# Antibody swaps against molybdopterin-guanine dinucleotide biosynthesis protein B

The target is molybdopterin-guanine dinucleotide biosynthesis protein B from Chloroflexota.

Target sequence: MIASPVSDGKRGAHLPKRAACSILDSSPPRRKEQRLAGPIPVISVVGRSDSGKTTLLEQLIPELKRRGYSVAVIKHSYRGGVEFDVPGKDSYRLAQAGADQVLLGTRDKVVHIRRCEQEPTLNELVADIRDVDLILVEGHKAANVPKIEVNRREIGTELITQEEDLIAIVSDQRFNLSVPQFEPADTVGLADLVERFVRAARSLDSP

Starting Fv, numbered sequentially along each chain: VH: EVQLQQSGPVLVKPGASVKISCKASGYTSEFDYMHWVRQSNGKSLEWIGRIIPLFVSRSYKHNFKDKASLTVDKSSSTAYMELHSLTSEDSAVYYCARNHIRYWGQGTTLTVSS VL: QAVVTQESALTTSPGETVTLTCRSSTGPEGYQPVFNWVQEKPDHLFTGLIAGNDNLIPGVPARFSGSLIGDKAALTITGAQTEDEAIYFCALENIQGVVFGGGTKLTVL

A model of the two together, with the target as the first chain:
């Protein structure tokens, strides 16, 4: 399905005018966002297959939204040929005809499919995201970003992430590590930690 | 006022390891990165890596991944950088910096001489 | 890997407005790359000036300001003073870490 990547000399021309969904997907944030002192913070949620990464994100994202944070998600997959569109739809047909980019704008959302010759790096994916307080990445355990590991005893009793890369563990097991550890149901506790991380990234500390 | 006090200058032979300290005083946030940077020959700055003191989470520039080890002692508010397998090319002034590189230590001169 | 480019040297006079520039070699940095500005004075005295492209760090004189237009960051000194003679580094901050430019030596005659 996914064809060759696009060499697009228009990249600079898209950014200012195409401020992503700011016009089309412009639900006001629940609180006014301050200028960021640094880049949008990025946290990766990692774990073995079926450890509950997606379930964790499905619980964490609404809680952060309830607290007034806007959130973007990057899902990393090393598999090629992933199909996000439905056969027979106009957008699918245009992509099959060889369009290098397909952009579908609706009343309330935008979908953008772009052909890539090489897998984009996490940094490249992050660079395309704007107007959010936090980026959560599902997977990408090799990425050079802080990590939350999701672990379940029935899937495996050992962590896949070295302690130096962790900011939290979510598990039905306890580990002899100094990193904060949360039960799977403790979404509020995890959100408290994540919120503190986001606030630190968004402000200039003292004086 | 935030201040970062680094350990003193070090003279060592090639192949040695050294550990440089950076003690924070005044108001600090345990959520901020503590960055390590070096300046060779008083010219270019080169980022080595960073650590988040609260989480002990670390990341390194690729070429320093086997050269540097970052740690923190939360009880003393002191960050450490250990440098391994030193060569004369590692001679530089090494800095710690925090809060989006707003606050800098005074520097630690490392001389690796045969 | 990104290379951050700055003027190697600039000369100005007291009272003049001078602008230092900074750009990343990787082309598109997404919607908003993040640049920080740092001043180096004699005896290795480093001080942050601007964070997040345009946030003036508290305690820094108001004559300093930062901006970002596209992929080009700028540090502007409005009404330069002789004490502003220093080396100025910009630094690109992203998830890979921090990449410093080569620094601009500002001379104030």
């Amino acid at each position: 399905m996914i064809a060759s990547p696009v060499s697009d000399g228009k990249r600079g021309a898209h950014l200012p005018k195409r401020a992503a969904c700011s016009i089309l997907d412009s639900s006001p944030p629940r609180r006014k966002e301050q200028r960021l002192a640094g880049p949008i913070p990025v946290i990766s949620v990692v774990g073995r297959s079926d450890s509950g990464k997606t379930t964790l994100l499905e619980q964490l994202i609404p809680e952060l939204k309830r607290r007034g944070y806007s959130v973007a998600v990057i899902k990393h997959s090393y598999r090629g040929g992933v199909e996000f569109d439905v056969p027979g739809k106009d957008s699918y047909r245009l992509a099959q005809a060889g369009a290098d980019q397909v952009l579908l704008g609706t009343r309330d959302k935008v979908v953008h499919i772009r052909r890539c010759e090489q897998e984009p790096t996490l940094n490249e994916l992050v660079a395309d995201i704007r107007d959010v307080d936090l980026i959560l990445v599902e997977g990408h355990k090799a990425a050079n970003v802080p990590k939350i590991e999701v672990n379940r005893r029935e899937i495996g009793t050992e962590l896949i992430t070295q302690e130096e890369d962790l900011i939290a563990i979510v598990s039905d097991q306890r580990f002899n590590l100094s990193v904060p550890q949360f039960e799977p149901a403790d979404t509020v506790g995890l959100a408290d930690l994540v919120e503190r991380f986001v606030r630190a990234a968004r402000s200039l500390d003292s004086p | 006022e935030v201040q970062l006090q680094q350990s003193g200058p070090v003279l060592v032979k090639p192949g040695a390891s050294v550990k440089i300290s950076c003690k924070a005083s005044g108001y600090t946030s345990e959520f901020d990165y503590m960055h390590w940077v070096r300046q060779s020959n008083g010219k270019s700055l080169e980022w080595i890596g960073r650590i988040i003191p609260l989480f002990v989470s670390r990341s390194y520039k690729h070429n320093f991944k086997d050269k540097a080890s970052l740690t923190v002692d939360k009880s003393s508010s002191t960050a450490y950088m250990e440098l391994h397998s030193l060569t004369s090319e590692d001679s530089a002034v090494y800095y710690c910096a925090r809060n989006h590189i707003r606050y800098w230590g005074q520097g630690t001169t490392l001389t690796v001489s045969s | 890997q990104a290379v951050v480019t700055q003027e190697s040297a600039l000369t100005t006079s007291p009272g003049e407005t001078v602008t230092l520039t900074c750009r990343s070699s990787t082309g598109p940095e997404g919607y908003q790359p993040v640049f920080n500005w740092v001043q180096e004075k004699p005896d290795h005295l480093f001080t942050g000036l601007i964070a997040g492209n345009d946030n003036l760090i508290p305690g820094v004189p108001a004559r300093f300001s930062g901006s970002l237009i596209g992929d080009k960051a700028a540090l502007t000194i409005t009404g330069a003073q002789t004490e502003d003679e220093a080396i100025y580094f910009c630094a690109l901050e992203n998830i890979q870490g921090v990449v410093f430019g080569g620094g601009t030596k500002l001379t104030v005659l």

All structures and binding outcomes here are computed, and none has been checked by experiment.

## VH R50H + VH S57D + VL Y31H + VL I57L

What do these swaps in CDR-H2, L1 and L2 do?

Computed binding goes down sharply, and no reliable complex emerges. VL Tyr31 had a backbone hydrogen bond to target Ala127, while the other three residues only grazed the target. No single cause can be identified.

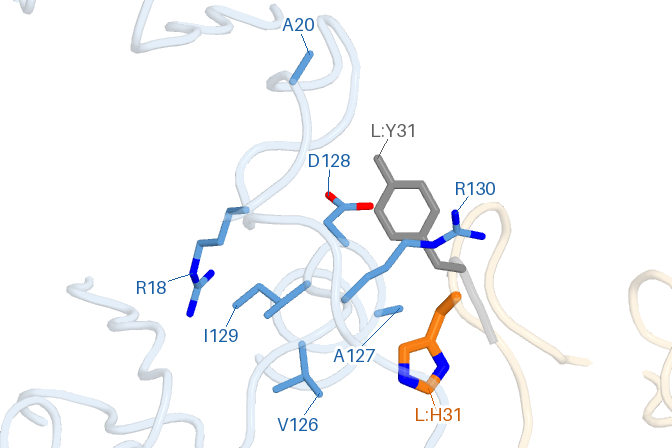
VL Y31H near target Ala127 and Asp128, with the old side chain gray, the new one orange and the target blue. Dashes in these pictures mark polar contacts in a single prediction; the discussion ignores those that don't recur across predictions.

## VH Y103E

How does glutamate fare in place of this CDR-H3 tyrosine?

The modelled interaction gets weaker. Neither residue holds a lasting target contact, so the effect may be indirect. VH Tyr27 leaves target Ser206 and VH Ile52 leaves target Phe197, although VH Glu30 gains a salt bridge to target Arg196.

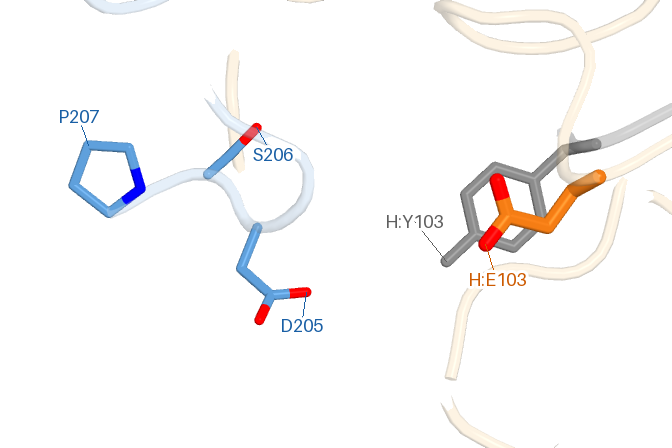
VH Y103E with target Asp205, Ser206 and Pro207.

## VH D32I + VH S59I + VL G30D + VL Y31F

What comes of adding two isoleucines to VH while altering CDR-L1?

The variant underperforms in silico. The isoleucines settle against target Ala200 and Asn144. VL Phe31 rests on target Ala127 and Asp128 without the earlier backbone hydrogen bond, and VL Asp30 finds no partner. Extra nonpolar contact is not enough here.

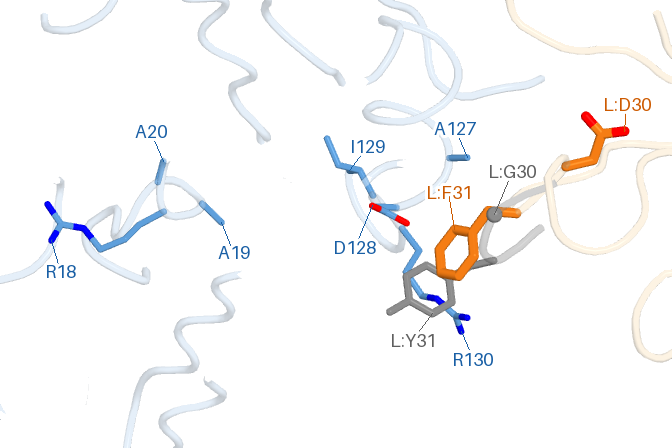
VL Y31F + VL G30D near target Ala127 and Asp128.

## VH S57Y

What happens when this CDR-H2 serine becomes tyrosine?

Computed binding goes up, and this becomes the working design. Serine only skimmed the target, whereas tyrosine lies against its Val145, Pro146 and Asp165. The ring probably fills space that serine left empty, outweighing the lost contacts of VH Tyr27 and VL Tyr31.

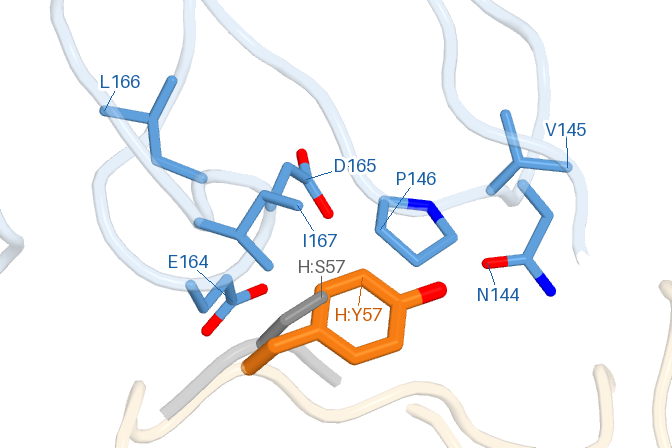
VH S57Y with target Val145, Pro146 and Asp165.

## VH F55V + VH Y57L + VH H100K + VL I95A

How does the working design respond to three smaller side chains and a lysine?

It is expected to be a much weaker binder, with no dependable placement on the target. VH Phe55 had covered target Ile167, Pro180 and Leu193, and VL Ile95 a patch including target Val42 and Val145. Trimming these along with VH Tyr57 plausibly removes too much hydrophobic surface, though the lysine may contribute.

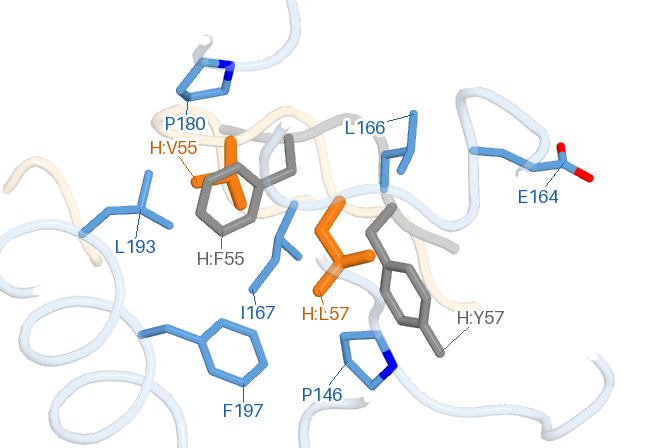
VH Y57L + VH F55V near target Pro146, Ile167 and Leu193.

## VH D32H

What does histidine do at this CDR-H1 position?

It is predicted to be tolerated, without gain, and is not kept. Aspartate only brushed target Ala200, whereas histidine hydrogen-bonds to that residue's backbone and reaches target Ser206 and Pro207. Meanwhile VL Ile95 loses target Val145, which may offset the benefit.

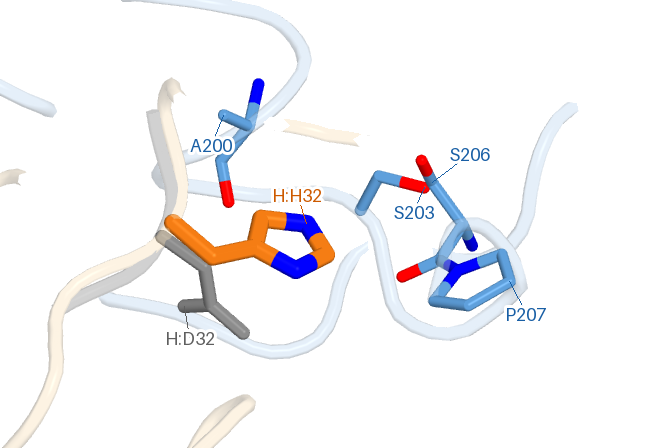
VH D32H with target Ala200, Ser206 and Pro207.

## VH F31D + VH Y57V + VL I57V + VL P58F

What follows from changing CDR-H1, H2 and L2 together?

The modelled interaction weakens. VH Asp31 forms a salt bridge with target Arg196 but gives up phenylalanine's contacts with target Leu193 and Phe197. VH Val57 keeps target Pro146 and gains Ile167, but loses Val145 and Asp165. Both VL positions disengage, so the lost packing may outweigh the charge pair.

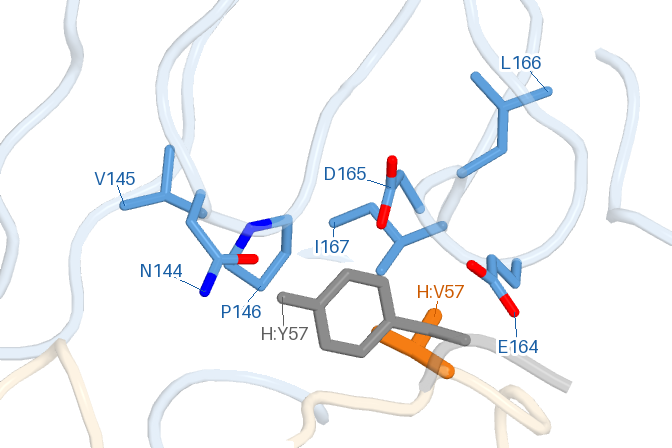
VH Y57V near target Pro146 and Ile167.

## VL Q96H

How does histidine compare with this CDR-L3 glutamine?

Computed binding holds level, and glutamine stays. Both polar side chains sit against target Asn123, apparently serving equally well.

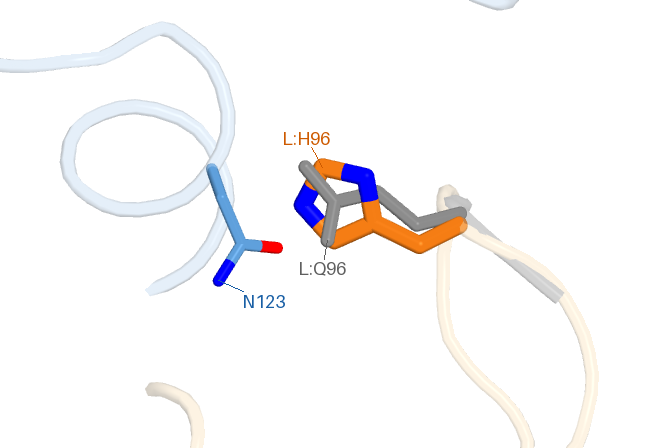
VL Q96H beside target Asn123.

## VH R58Y

What is the effect of exchanging this CDR-H2 arginine for tyrosine?

The swap is predicted to be damaging. Arginine held target Glu164 through a salt bridge and a backbone hydrogen bond, while uncharged tyrosine scarcely reaches it. The Fv repositions, and VH Phe31 leaves target Leu193 and Phe197. The charge pair likely helps anchor this arrangement.

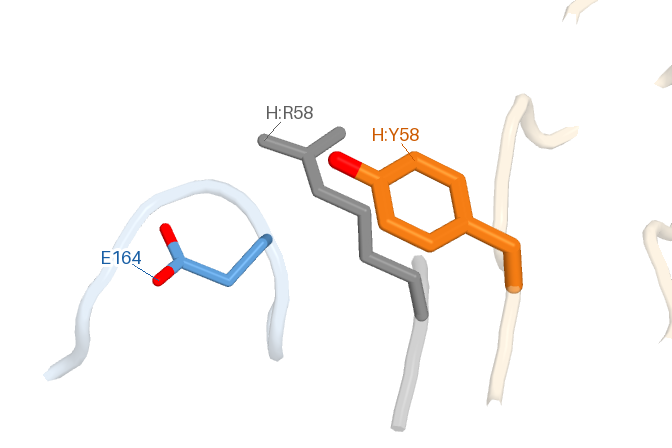
VH R58Y beside target Glu164.

## VH S29A

Does removing a CDR-H1 hydroxyl matter?

The variant performs about the same in silico and is set aside. Serine only glanced off target Ala200 and alanine makes no lasting contact, so little seems to be at stake.

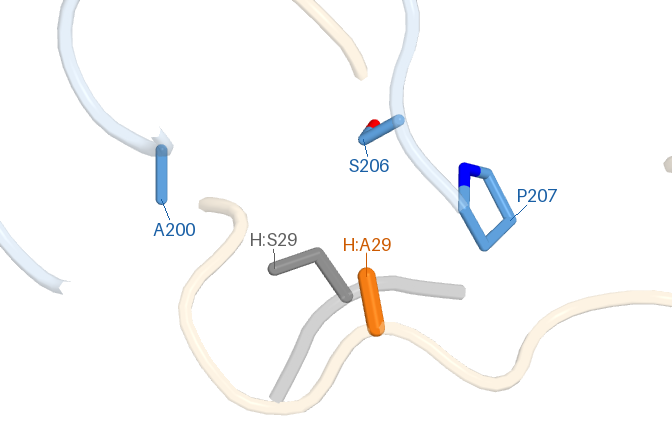
VH S29A near target Ala200, Ser206 and Pro207.

## VH D32N + VH F55H + VH Y57D + VL I95M

How do three polar VH swaps and a CDR-L3 methionine fare?

Computed binding goes down steeply. VH His55 detaches, VH Asp57 hardly meets target Pro146, and VL Met95 retains only target Val42 and Val145. VH Arg58 also loses its backbone bond to target Glu164. Polar groups probably suit the greasy surface opposite CDR-H2 poorly, and aspartate may be repelled by target Asp165.

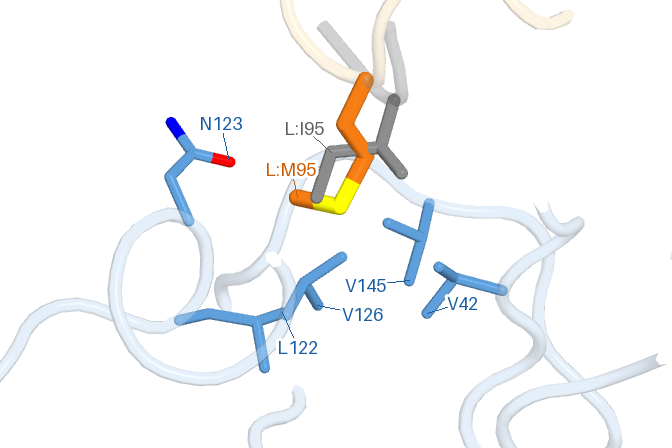
VL I95M with target Val42, Leu122 and Val145.

## VL E93S

What changes when this CDR-L3 glutamate becomes serine?

The modelled interaction is essentially unchanged, so the working design stands. Either residue rests against target Pro39, suggesting that this contact needs no charge.

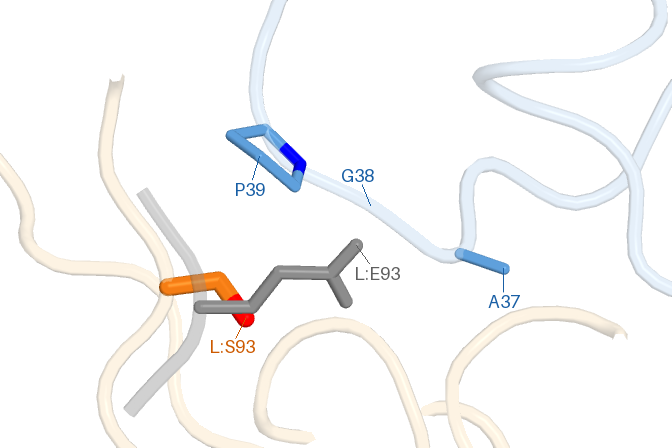
VL E93S with target Ala37, Gly38 and Pro39.

## VH R58Y + VL Y31S + VL L56F + VL Q96I

What does tyrosine at VH 58 do alongside three VL swaps?

This variant is expected to be a weaker binder. VH Tyr58 touches target Glu164, but the salt bridge and backbone bond are again missing. VL Ser31 loosens from target Ala127, and VL Ile96 leaves target Asn123. A new backbone hydrogen bond from VL Phe56 to target Arg35 apparently cannot compensate.

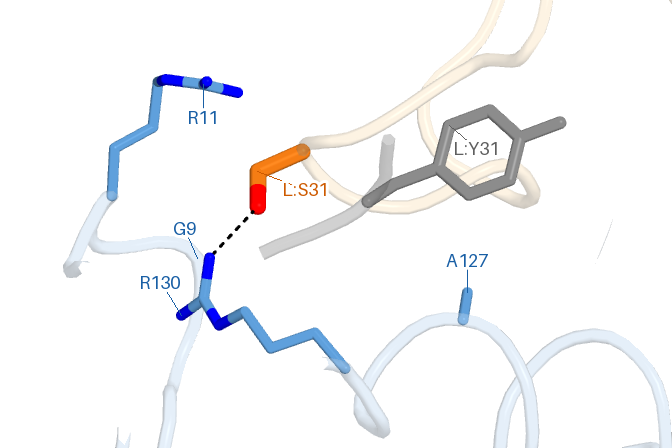
VL Y31S near target Ala127 and Arg130.

## VH D32H + VH L54D + VL Y31E + VL I95S

What results from two acidic residues, a histidine and a serine?

The combination outperforms in silico and becomes the working design. VH Asp54 forms a salt bridge with target Arg196, where leucine had no lasting contact. The Fv resettles, bringing VH Val2 and Tyr27 onto target Pro207.

VL Ser95 keeps only target Val42, VL Glu31 and VH His32 touch lightly, and VH Phe31 sheds several contacts. The charge pair and new placement may explain the gain, but no swap can be credited alone.

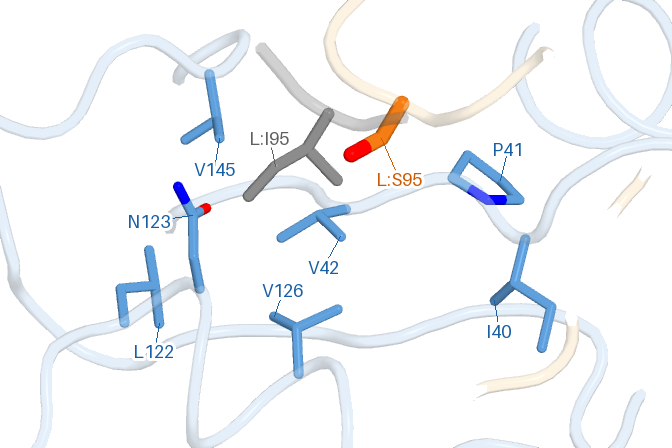
VL I95S with target Val42, Leu122 and Val145.

## VH I52M + VH Y57L + VH H100R + VL Q96H

Where do these swaps in CDR-H2, H3 and L3 lead?

They are predicted to be severely damaging. VH Met52 and Leu57 keep their predecessors' partners, and VL His96 still hydrogen-bonds to target Asn144. VH Arg100 loses histidine's contact with target Leu204, and VH Asn99 loses its bond to the target Asp205 backbone. These modest changes do not fully explain so large a drop.

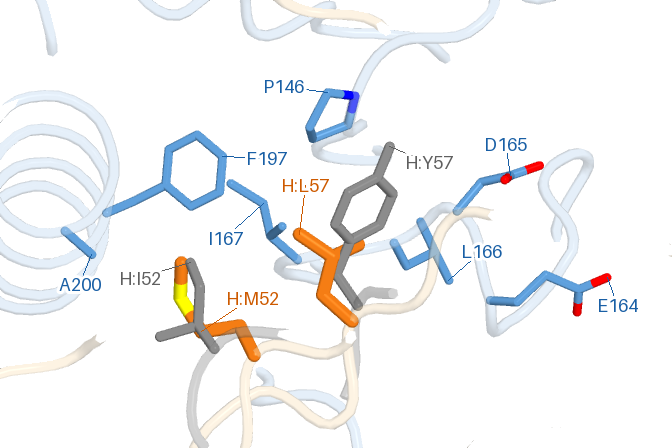
VH Y57L + VH I52M near target Pro146, Ile167 and Phe197.

## VH Y27R + VH H32K + VH Y57R + VH Y103V

What do three basic residues and a valine do across the VH loops?

The modelled interaction gets far weaker, leaving no trustworthy complex. VH Tyr27 and Tyr103 had both met target Pro207, and VH Tyr57 had covered target Pro146, Asp165, Ile167 and Phe197. Removing three rings from largely nonpolar partners is a plausible cause.

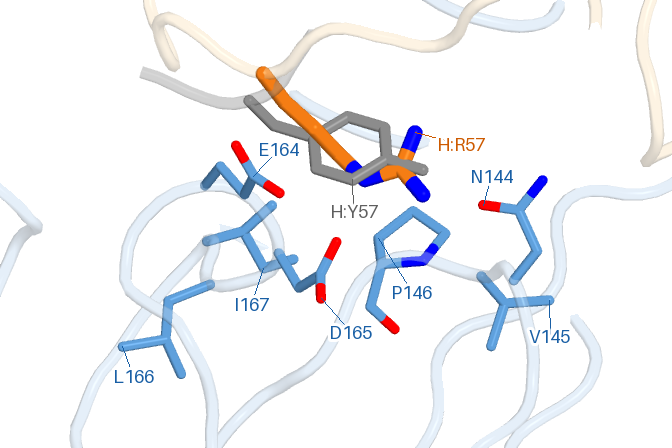
VH Y57R near target Pro146, Asp165 and Ile167.

## VH F55W + VH N99T + VH H100F + VL G52A

How do two larger rings fare together with threonine and alanine?

The variant underperforms badly in silico. VH Trp55 loses phenylalanine's hold on target Leu193, Arg196 and Phe197, perhaps through excess bulk. VH Thr99 and Phe100 forfeit hydrogen bonds to the backbone of target Asp205 and Ser203, respectively. Broader contact by VH Phe100, and by VL Ala52 with target Ala37, does not make up the loss.

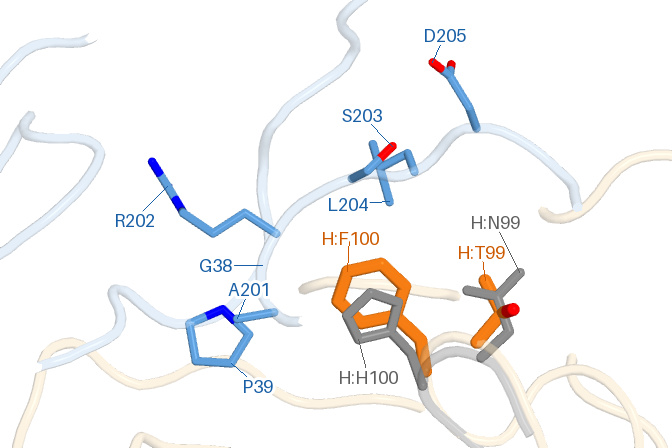
VH H100F + VH N99T near target Ser203, Leu204 and Asp205.

## The resulting design

The best design carries VH D32H + VH L54D + VH S57Y + VL Y31E + VL I95S. It is expected to be a much stronger binder than the start, and its interface is modelled with confidence.

Final sequence: VH: EVQLQQSGPVLVKPGASVKISCKASGYTSEFHYMHWVRQSNGKSLEWIGRIIPDFVYRSYKHNFKDKASLTVDKSSSTAYMELHSLTSEDSAVYYCARNHIRYWGQGTTLTVSS VL: QAVVTQESALTTSPGETVTLTCRSSTGPEGEQPVFNWVQEKPDHLFTGLIAGNDNLIPGVPARFSGSLIGDKAALTITGAQTEDEAIYFCALENSQGVVFGGGTKLTVL

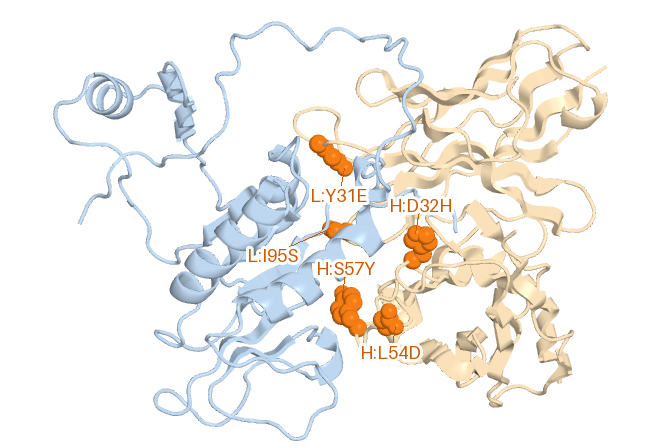
The whole final complex, target pale blue and binder pale orange, with side chains that differ from the start as orange spheres.

What does this target want from a binder?

The predictions favor hydrophobic CDR-H2 residues over target Pro146, Ile167, Leu193 and Phe197, supplied by VH Ile52, Phe55 and Tyr57. Tyrosine at VH 57 has the clearest support, having helped on its own. Beside these, VH Asp54 pairs with target Arg196. VH Arg58 mattered in the earlier arrangement, though it is not among the final contacts.

At the target's tail, the predictions favor hydrogen bonds from VH Asn99, His100 and Arg102 to the backbone of Ser203 through Asp205, with VH Tyr27 and Tyr103 against target Pro207. VL Val34 covers target Pro39, and VL Gln96 bonds to target Asn144. Serine is accommodated at VL 93 and 95.

The predictions disfavor glutamate at VH 103 and tyrosine at VH 58. Replacing VH Phe55, Tyr57 or His100 also looks risky, although those losses all came in combined swaps. Added contacts alone do not reliably raise computed binding.